Reshaping a nanobody against a Limnothrix nucleotidyl transferase domain protein

The starting design was a 112-residue nanobody set against a mostly helical face of its target, a polymerase nucleotidyl transferase domain-containing protein from an unclassified Limnothrix. Every structure and outcome here was computed, and none was measured in a lab.

The target, possibly one domain of the full protein: MPPLPFDVDRLITLCQAHHVCKIGLFGSMARGEATDNSDIDLVVTFDRPTSLLACIALEQALAAALDRPVDLLTEGAISPYLRNDILSELKIIYDANQDSQKLDFVNHEKIQ

The starting nanobody: EVQLVESGGGLVQAGGSLRLSCVASGIIVSDNSLAWYRQPPGNERDWVATIYDDETVYADSVKGRFTVSRDNAKNTLYLQMNSLEPEDTATYYCWDIDTEIWGQGTLVTVSS

Predicted complex (target, then binder):
Amino acid sequence: MPPLPFDVDRLITLCQAHHVCKIGLFGSMARGEATDNSDIDLVVTFDRPTSLLACIALEQALAAALDRPVDLLTEGAISPYLRNDILSELKIIYDANQDSQKLDFVNHEKIQ
Amino acid sequence: EVQLVESGGGLVQAGGSLRLSCVASGIIVSDNSLAWYRQPPGNERDWVATIYDDETVYADSVKGRFTVSRDNAKNTLYLQMNSLEPEDTATYYCWDIDTEIWGQGTLVTVSS
């Protein structure tokens, strides 16, 4: 996996503090095409019901911690027009359940 | 029952300093991730800072002027605000990430 131009450990730690159990990277970072000014595009899974405000709070904190724009999505928030493209390039960079290879392709109950 | 109680707000002249407190009950401040928000009069709540693990991240507008700290013996989160400007006028809230509980807020008014 090519090196990422941001602090992956900070990303993971801040996401864990917000009860994220899985982090997927997509976009230019996932394709190895990132520049110094590229956004960080993430799909995350929370381990509990999570309000829109809490999602926004995490996105704001990540952008400040990583000093670049962050686009934070849950799987249910992915545009239907872009869903196949996003999921096809998704790179899992953190999964709290390391004894499982399954992705949480979940209906509304996992958007929590 | 989780409660957060902010205090320490007041009227201060531009260039001055103020320390806000958020006293918690029902959670342990040293074990939890918390945030400060502020709501300027007539505006939306803005993120100020998040403390998680052993790090704090700040919004650009307050970086270098505001500092978050904890006093574990008092189960209290602090926001030290230095070099205050009229634009810092707002009601300040602490927020617990785990429970999504808000305090009732404390008003800070910065006069020119």
């Amino acid at each position: 996996m090519p090196p990422l131009p941001f602090d992956v450990d900070r990303l993971i730690t801040l996401c864990q503090a917000h009860h994220v159990c899985k982090i997927g990277l997509f976009g230019s970072m996932a394709r190895g095409e990132a520049t110094d000014n590229s956004d960080i595009d993430l799909v995350v899974t929370f381990d509990r019901p999570t309000s829109l405000l809490a999602c926004i709070a995490l996105e704001q904190a990540l952008a400040a911690a990583l000093d670049r724009p962050v686009d934070l999505l849950t799987e249910g928030a992915i545009s239907p027009y872009l869903r196949n493209d996003i999921l096809s390039e998704l790179k899992i960079i953190y999964d709290a359940n390391q004894d499982s290879q399954k992705l949480d392709f979940v209906n509304h109950e996992k958007i929590q | 029952e989780v409660q957060l109680v902010e205090s320490g707000g007041g009227l201060v002249q531009a260039g001055g300093s103020l320390r806000l407190s958020c006293v918690a009950s029902g959670i342990i401040v040293s074990d939890n991730s918390l945030a400060w928000y502020r709501q300027p009069p007539g505006n939306e709540r803005d993120w100020v800072a998040t403390i998680y693990d052993d790090e704090t991240v700040y919004a650009d507008s307050v970086k270098g002027r505001f500092t978050v700290s904890r006093d574990n013996a008092k189960n209290t989160l602090y926001l030290q605000m230095n070099s205050l400007e009229p634009e810092d006028t707002a009601t300040y809230y602490c927020w617990d990430i785990d429970t999504e509980i808000w305090g009732q807020g404390t008003l800070v008014t910065v006069s020119s």

Numbering runs sequentially along each chain and follows no antibody scheme. In the binder's CDR2 loop, Y52 lay against target T13, L14 and A17, D53 touched target T13, E55 formed a salt bridge with target R10, and V57 rested on target A61 and A65. In CDR3, W95 covered target A54 and A57, I97 leaned on target H18, and D98 and E100 hydrogen-bonded to target H19 and S51, respectively. From the framework, W47 met target Q60, A61 and A64, and W102 met target L53.

Each mutant was made from and compared with the reference, the best design so far. Mutations always refer to the binder.

With V57S in CDR2, the predicted hold on the target was neither tighter nor looser. Serine left valine's spot on target A61 and A65 and only grazed target T13 and L14 as the binder shifted. The E55 salt bridge and some packing were lost, while binder S33 and Y37 gained hydrogen bonds to the target backbone, perhaps compensating. The start remained the reference.

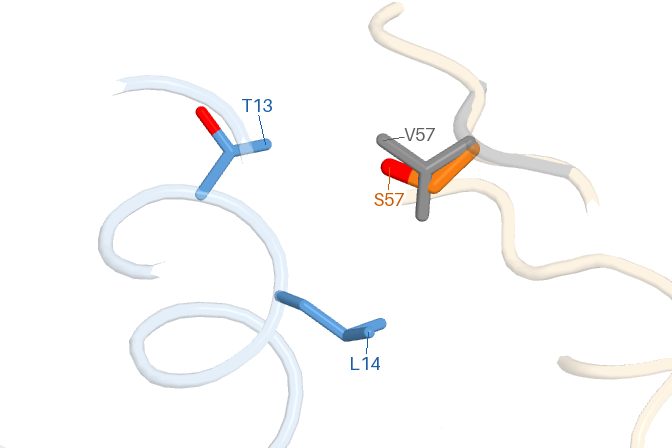
V57S near target T13 and L14, with the old binder laid onto the new pose, the old side chain gray, the new one orange and target residues blue. In every panel, a dashed line is a polar contact in that particular model; the text counts only contacts that most of the models share.

Predicted engagement by the Y58L mutant was essentially unchanged. Tyrosine and leucine at this CDR2 position both just brushed target A64, so the ring probably contributed little. The mutation was not kept.

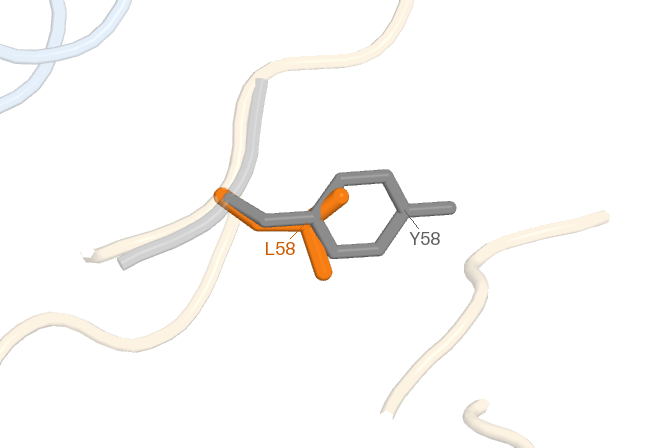
Y58L, with no target residue close enough to draw.

The I97G mutant was predicted to bind far worse. Glycine removed the CDR3 side chain that had leaned on target H18, and no reliable placement of the binder emerged. Lost packing and a floppier loop could both have contributed.

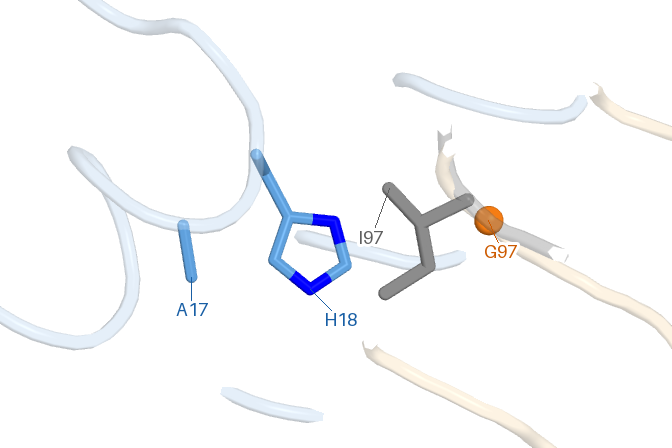
I97G beside target A17 and H18.

Under Y52F+D53Y+Y58E, the modelled interface became stronger. F52 kept the contacts with target T13, L14 and A17, the larger Y53 reached target A17 as well as T13, and E58 still only skimmed target A64. The backbone of binder T56 gained a hydrogen bond to target R10, and V57 traded target A61 for A64. More aromatic surface may suit this helix, though the result alone could not credit any one mutation. This triple CDR2 mutant became the reference.

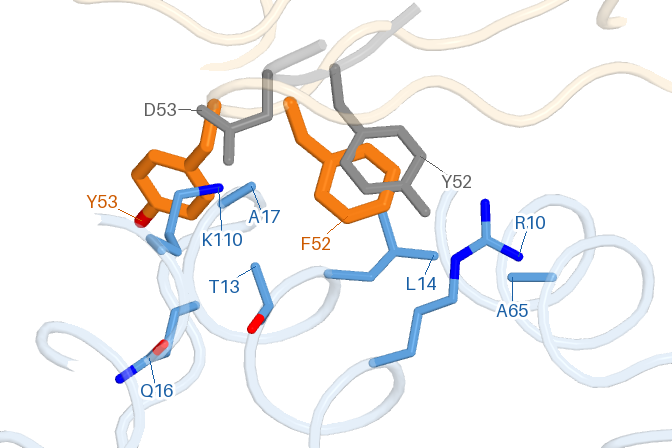
Y52F and D53Y among target residues including R10, T13, L14 and A17.

Against that reference, E100T came out far worse in the prediction. The CDR3 glutamate had hydrogen-bonded to target S51, and with threonine the binder had no dependable pose. The shorter, neutral side chain probably could not replace that bond.

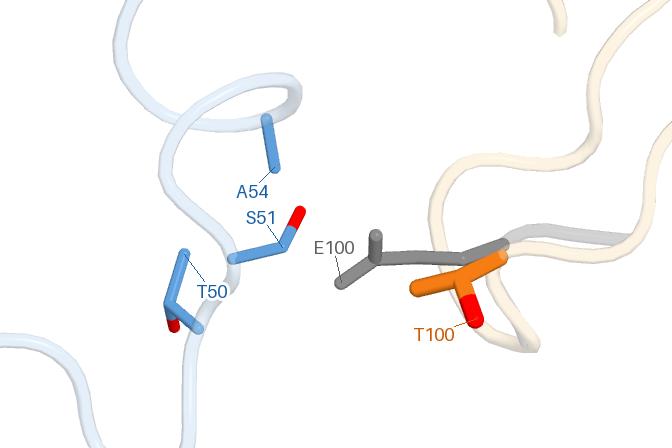
E100T near target T50, S51 and A54.

The verdict on V57Y was that predicted binding worsened. Valine had sat on target A64 and A65, whereas tyrosine lay against target R10, T13 and L14 in a shifted pose. Binder S33 and Y37 gained hydrogen bonds to the target backbone, but W47, F52 and Y53 each lost some packing. The ring may have been too bulky for valine's place.

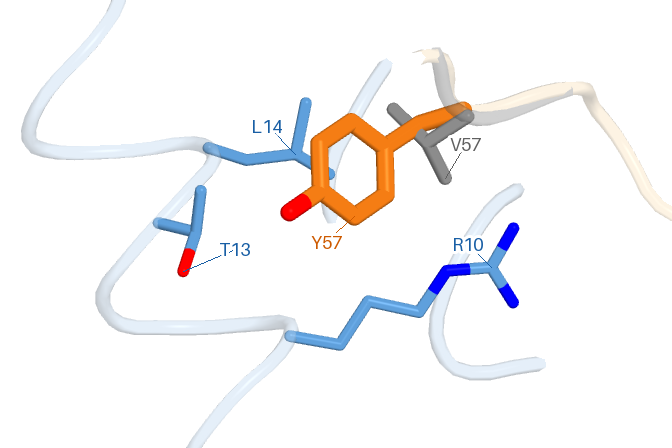
V57Y with target R10, T13 and L14, the old binder laid onto the new pose.

E58K loosened the binder's predicted hold. Both side chains made only glancing contact with target A64, while binder F52 lost target A17 and V57 slid from target A64 to A61. The charge reversal may have mattered, but no direct contact at position 58 explained the decline.

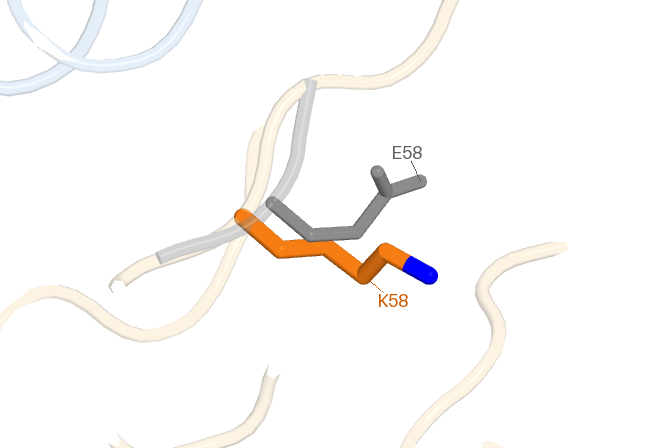
E58K, with no target residue near enough to show.

Predicted engagement waned with the reversion F52Y. The restored tyrosine hydrogen-bonded to target H18 and packed there instead of on target T13. Binder Y53 lost its contacts with target T13 and A17, and T56 lost its bond to target R10. This isolated a benefit of phenylalanine in this background, and suggested that a new hydrogen bond can cost more than it earns if it pulls its neighbors out of place.

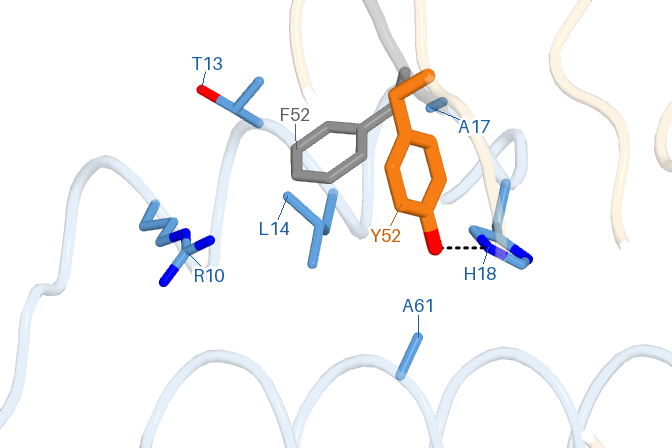
F52Y among target residues including T13, L14, A17 and H18.

As for E100D, it was expected to bind the target worse. Aspartate kept the charge but made no lasting target contact, and new packing of binder Y37 on target A57 did not make up the difference. Being one carbon shorter probably put target S51 out of reach.

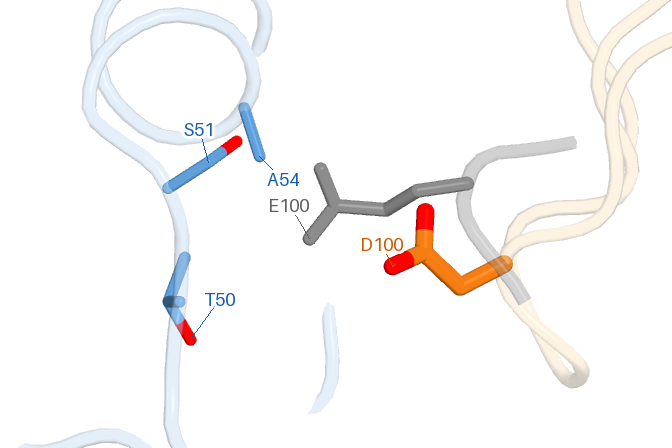
E100D beside target T50, S51 and A54.

Under E100H, the computed interface became much weaker. Histidine only grazed target S51 and A54 where glutamate had made a hydrogen bond. Its ring can form such bonds too, but apparently lacked the geometry or charge needed here.

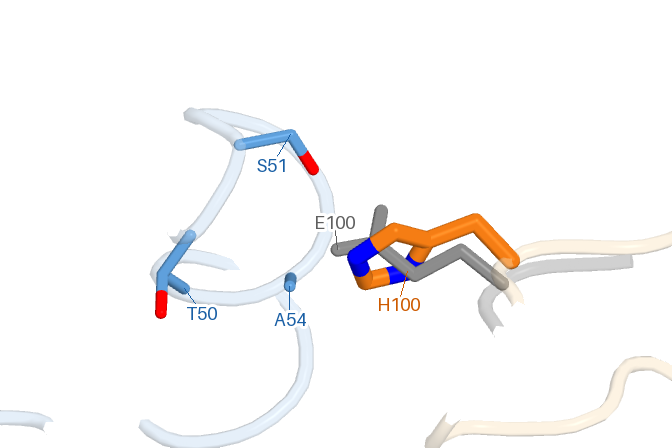
E100H with target T50, S51 and A54.

Compared with the reference, E55L was predicted to be far worse. Leucine could not form the CDR2 salt bridge to target R10, and the binder's position became uncertain. That charge pair was likely an important anchor.

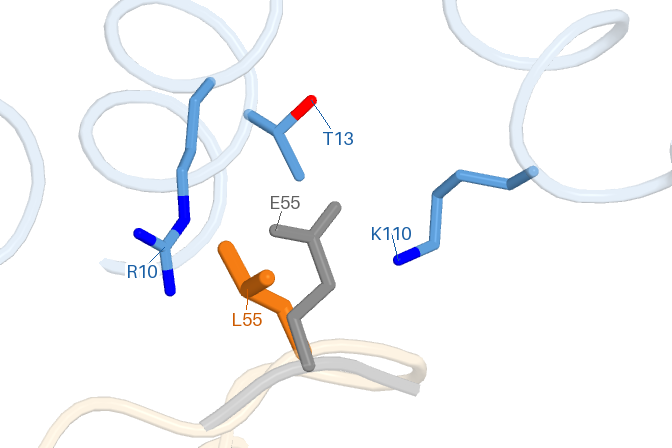
E55L laid onto the earlier design's pose, near target R10, T13 and K110.

For V57S, now made in the triple mutant, the verdict was sharply worsened predicted binding. The small polar serine replaced a nonpolar contact with target A64 and A65, and no convincing pose was found. The same mutation had been tolerated in the starting design, so the shifted arrangement seen there may have been less accessible with the altered CDR2.

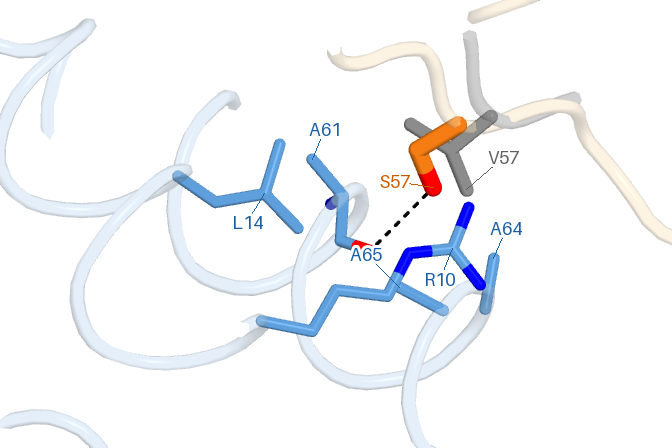
V57S near target R10, L14, A61, A64 and A65.

E100F left the predicted hold far looser. Phenylalanine has no polar group to take over the hydrogen bond to target S51, and the binder could not be placed with confidence.

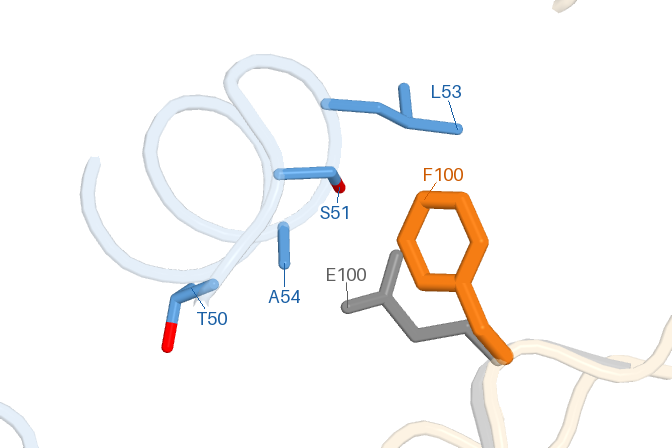
E100F laid onto the earlier design's pose, beside target T50, S51, L53 and A54.

Modelled engagement by T50D+I97S+D98L fell steeply. In CDR2, T50 had only brushed target A61, while in CDR3, I97 had packed against target H18 and D98 had hydrogen-bonded to target H19. The mutant had no trustworthy pose. An added charge, lost packing or a lost bond could each have hurt, and their effects could not be separated.

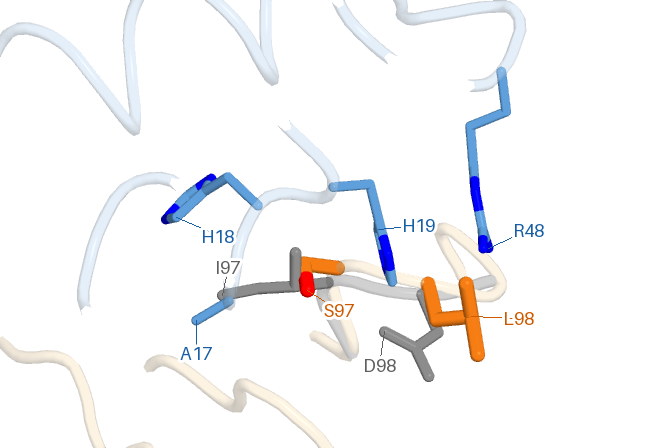
D98L and I97S laid onto the earlier design's pose, near target A17, H18, H19 and R48.

The Y53W+V57L+I97V mutant was predicted to bind much worse. It enlarged the side chains facing target T13 and A17 and target A64 and A65, and trimmed the one on target H18. Each swap preserved the general chemistry, yet no clear pose remained. Shape may therefore matter closely, though no single mutation could be blamed.

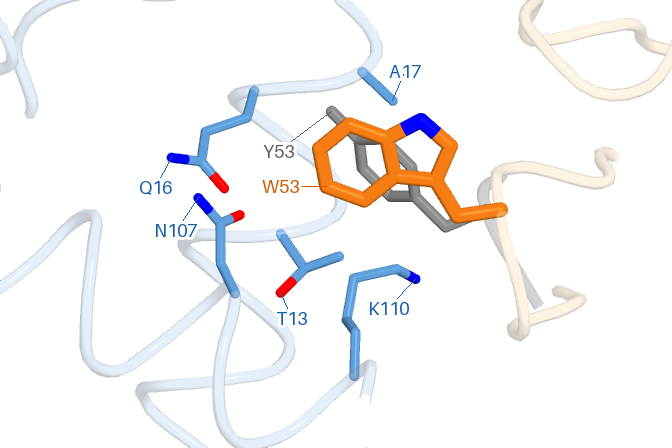
Y53W laid onto the earlier design's pose, with target residues including T13, Q16 and A17.

Under E55D, the predicted interface grew stronger. Aspartate preserved the salt bridge with target R10, while binder F52 lost its contact with target A17. A shorter side chain might give up less freedom on pairing, but the contacts themselves did not explain the gain. E55D was carried into the reference.

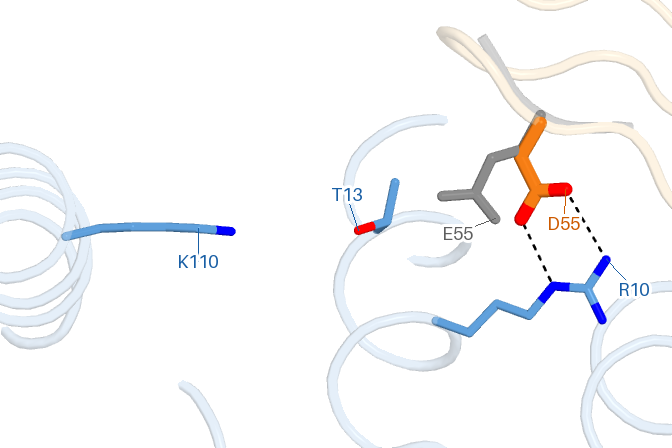
E55D near target R10, T13 and K110.

Set against this reference, T56H was computed to be about equivalent. This CDR2 residue bonded to target R10 through its backbone both before and after, which is probably why the side chain mattered little. Threonine stayed.

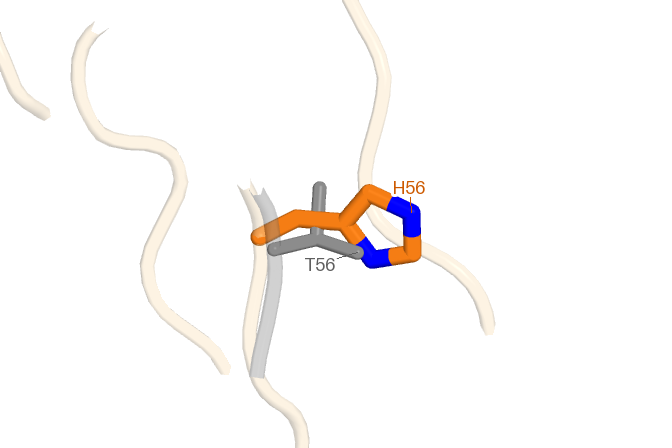
T56H, with no target residue within drawing range.

The call on I97M was that predicted binding worsened. Methionine touched target H19 as well as H18, and binder F52 regained target A17, so the contacts did not account for the loss. One possibility is that flexible methionine was costlier to hold still than branched isoleucine.

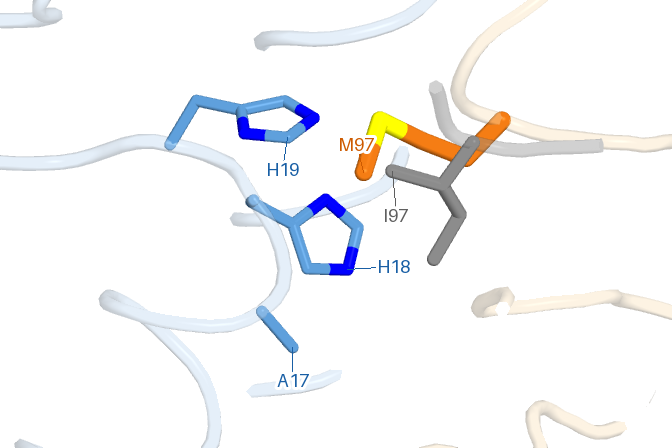
I97M beside target A17, H18 and H19.

I97Y tightened the predicted hold. Where isoleucine had met only target H18, tyrosine spread across target H18, H19, A54 and A57 and hydrogen-bonded to the H18 backbone. Binder S33 in CDR1 also bonded to target H18, and F52 regained target A17. Binder V57, W95 and W102 lost contact with target A64, A54 and L53, respectively, but a rigid, polar-tipped ring bridging two parts of the target seemed to outweigh that. The mutation was kept.

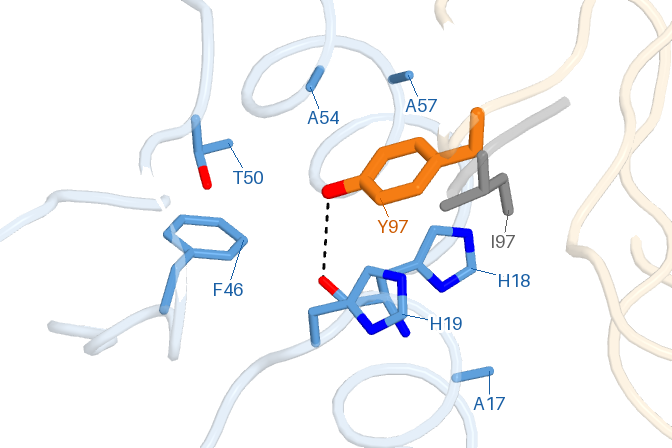
I97Y among target residues including H18, H19, A54 and A57.

The best design overall carried Y52F+D53Y+E55D+Y58E+I97Y. It was predicted to bind far better than the start, with a confidently modelled interface.

Its sequence: EVQLVESGGGLVQAGGSLRLSCVASGIIVSDNSLAWYRQPPGNERDWVATIFYDDTVEADSVKGRFTVSRDNAKNTLYLQMNSLEPEDTATYYCWDYDTEIWGQGTLVTVSS

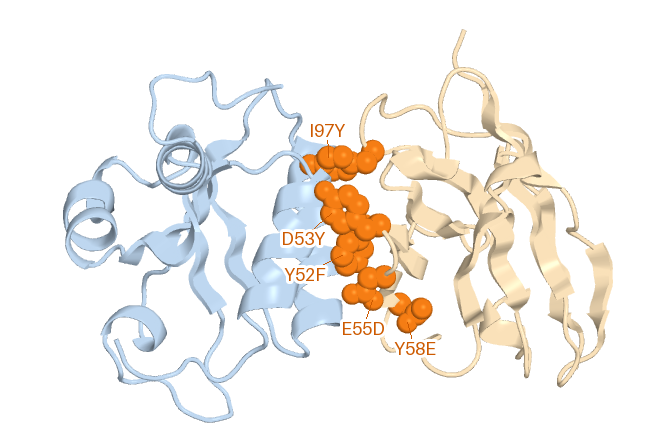
The whole final complex, with the target pale blue, the binder pale orange and the side chains that differ from the start as orange spheres.

For this target, the predictions favored aromatic side chains on its alanine-rich helices, supported by well-placed acids. In the binder's CDR2, that meant phenylalanine over tyrosine at 52 against target T13, L14 and A17, an acid at 55 for target R10, preferably aspartate, and a compact valine at 57 by target A61 and A65. Y53 and E58 belonged to an improved combination, though neither was tested alone against its original residue. In CDR3, the predictions favored tyrosine at 97 around target H18 and glutamate at 100 to reach target S51. Binder W47 and W95 supplied further packing and D98 bonded to target H19, but none was tested individually, nor was binder D60, which sat near the like charge of target D67.

Positions 56 and 58 tolerated some change, although lysine at 58 was disfavored. The predictions also argued against removing the charge at 55, serine or tyrosine at 57 in the improved CDR2, glycine or methionine at 97, and every replacement tried for E100.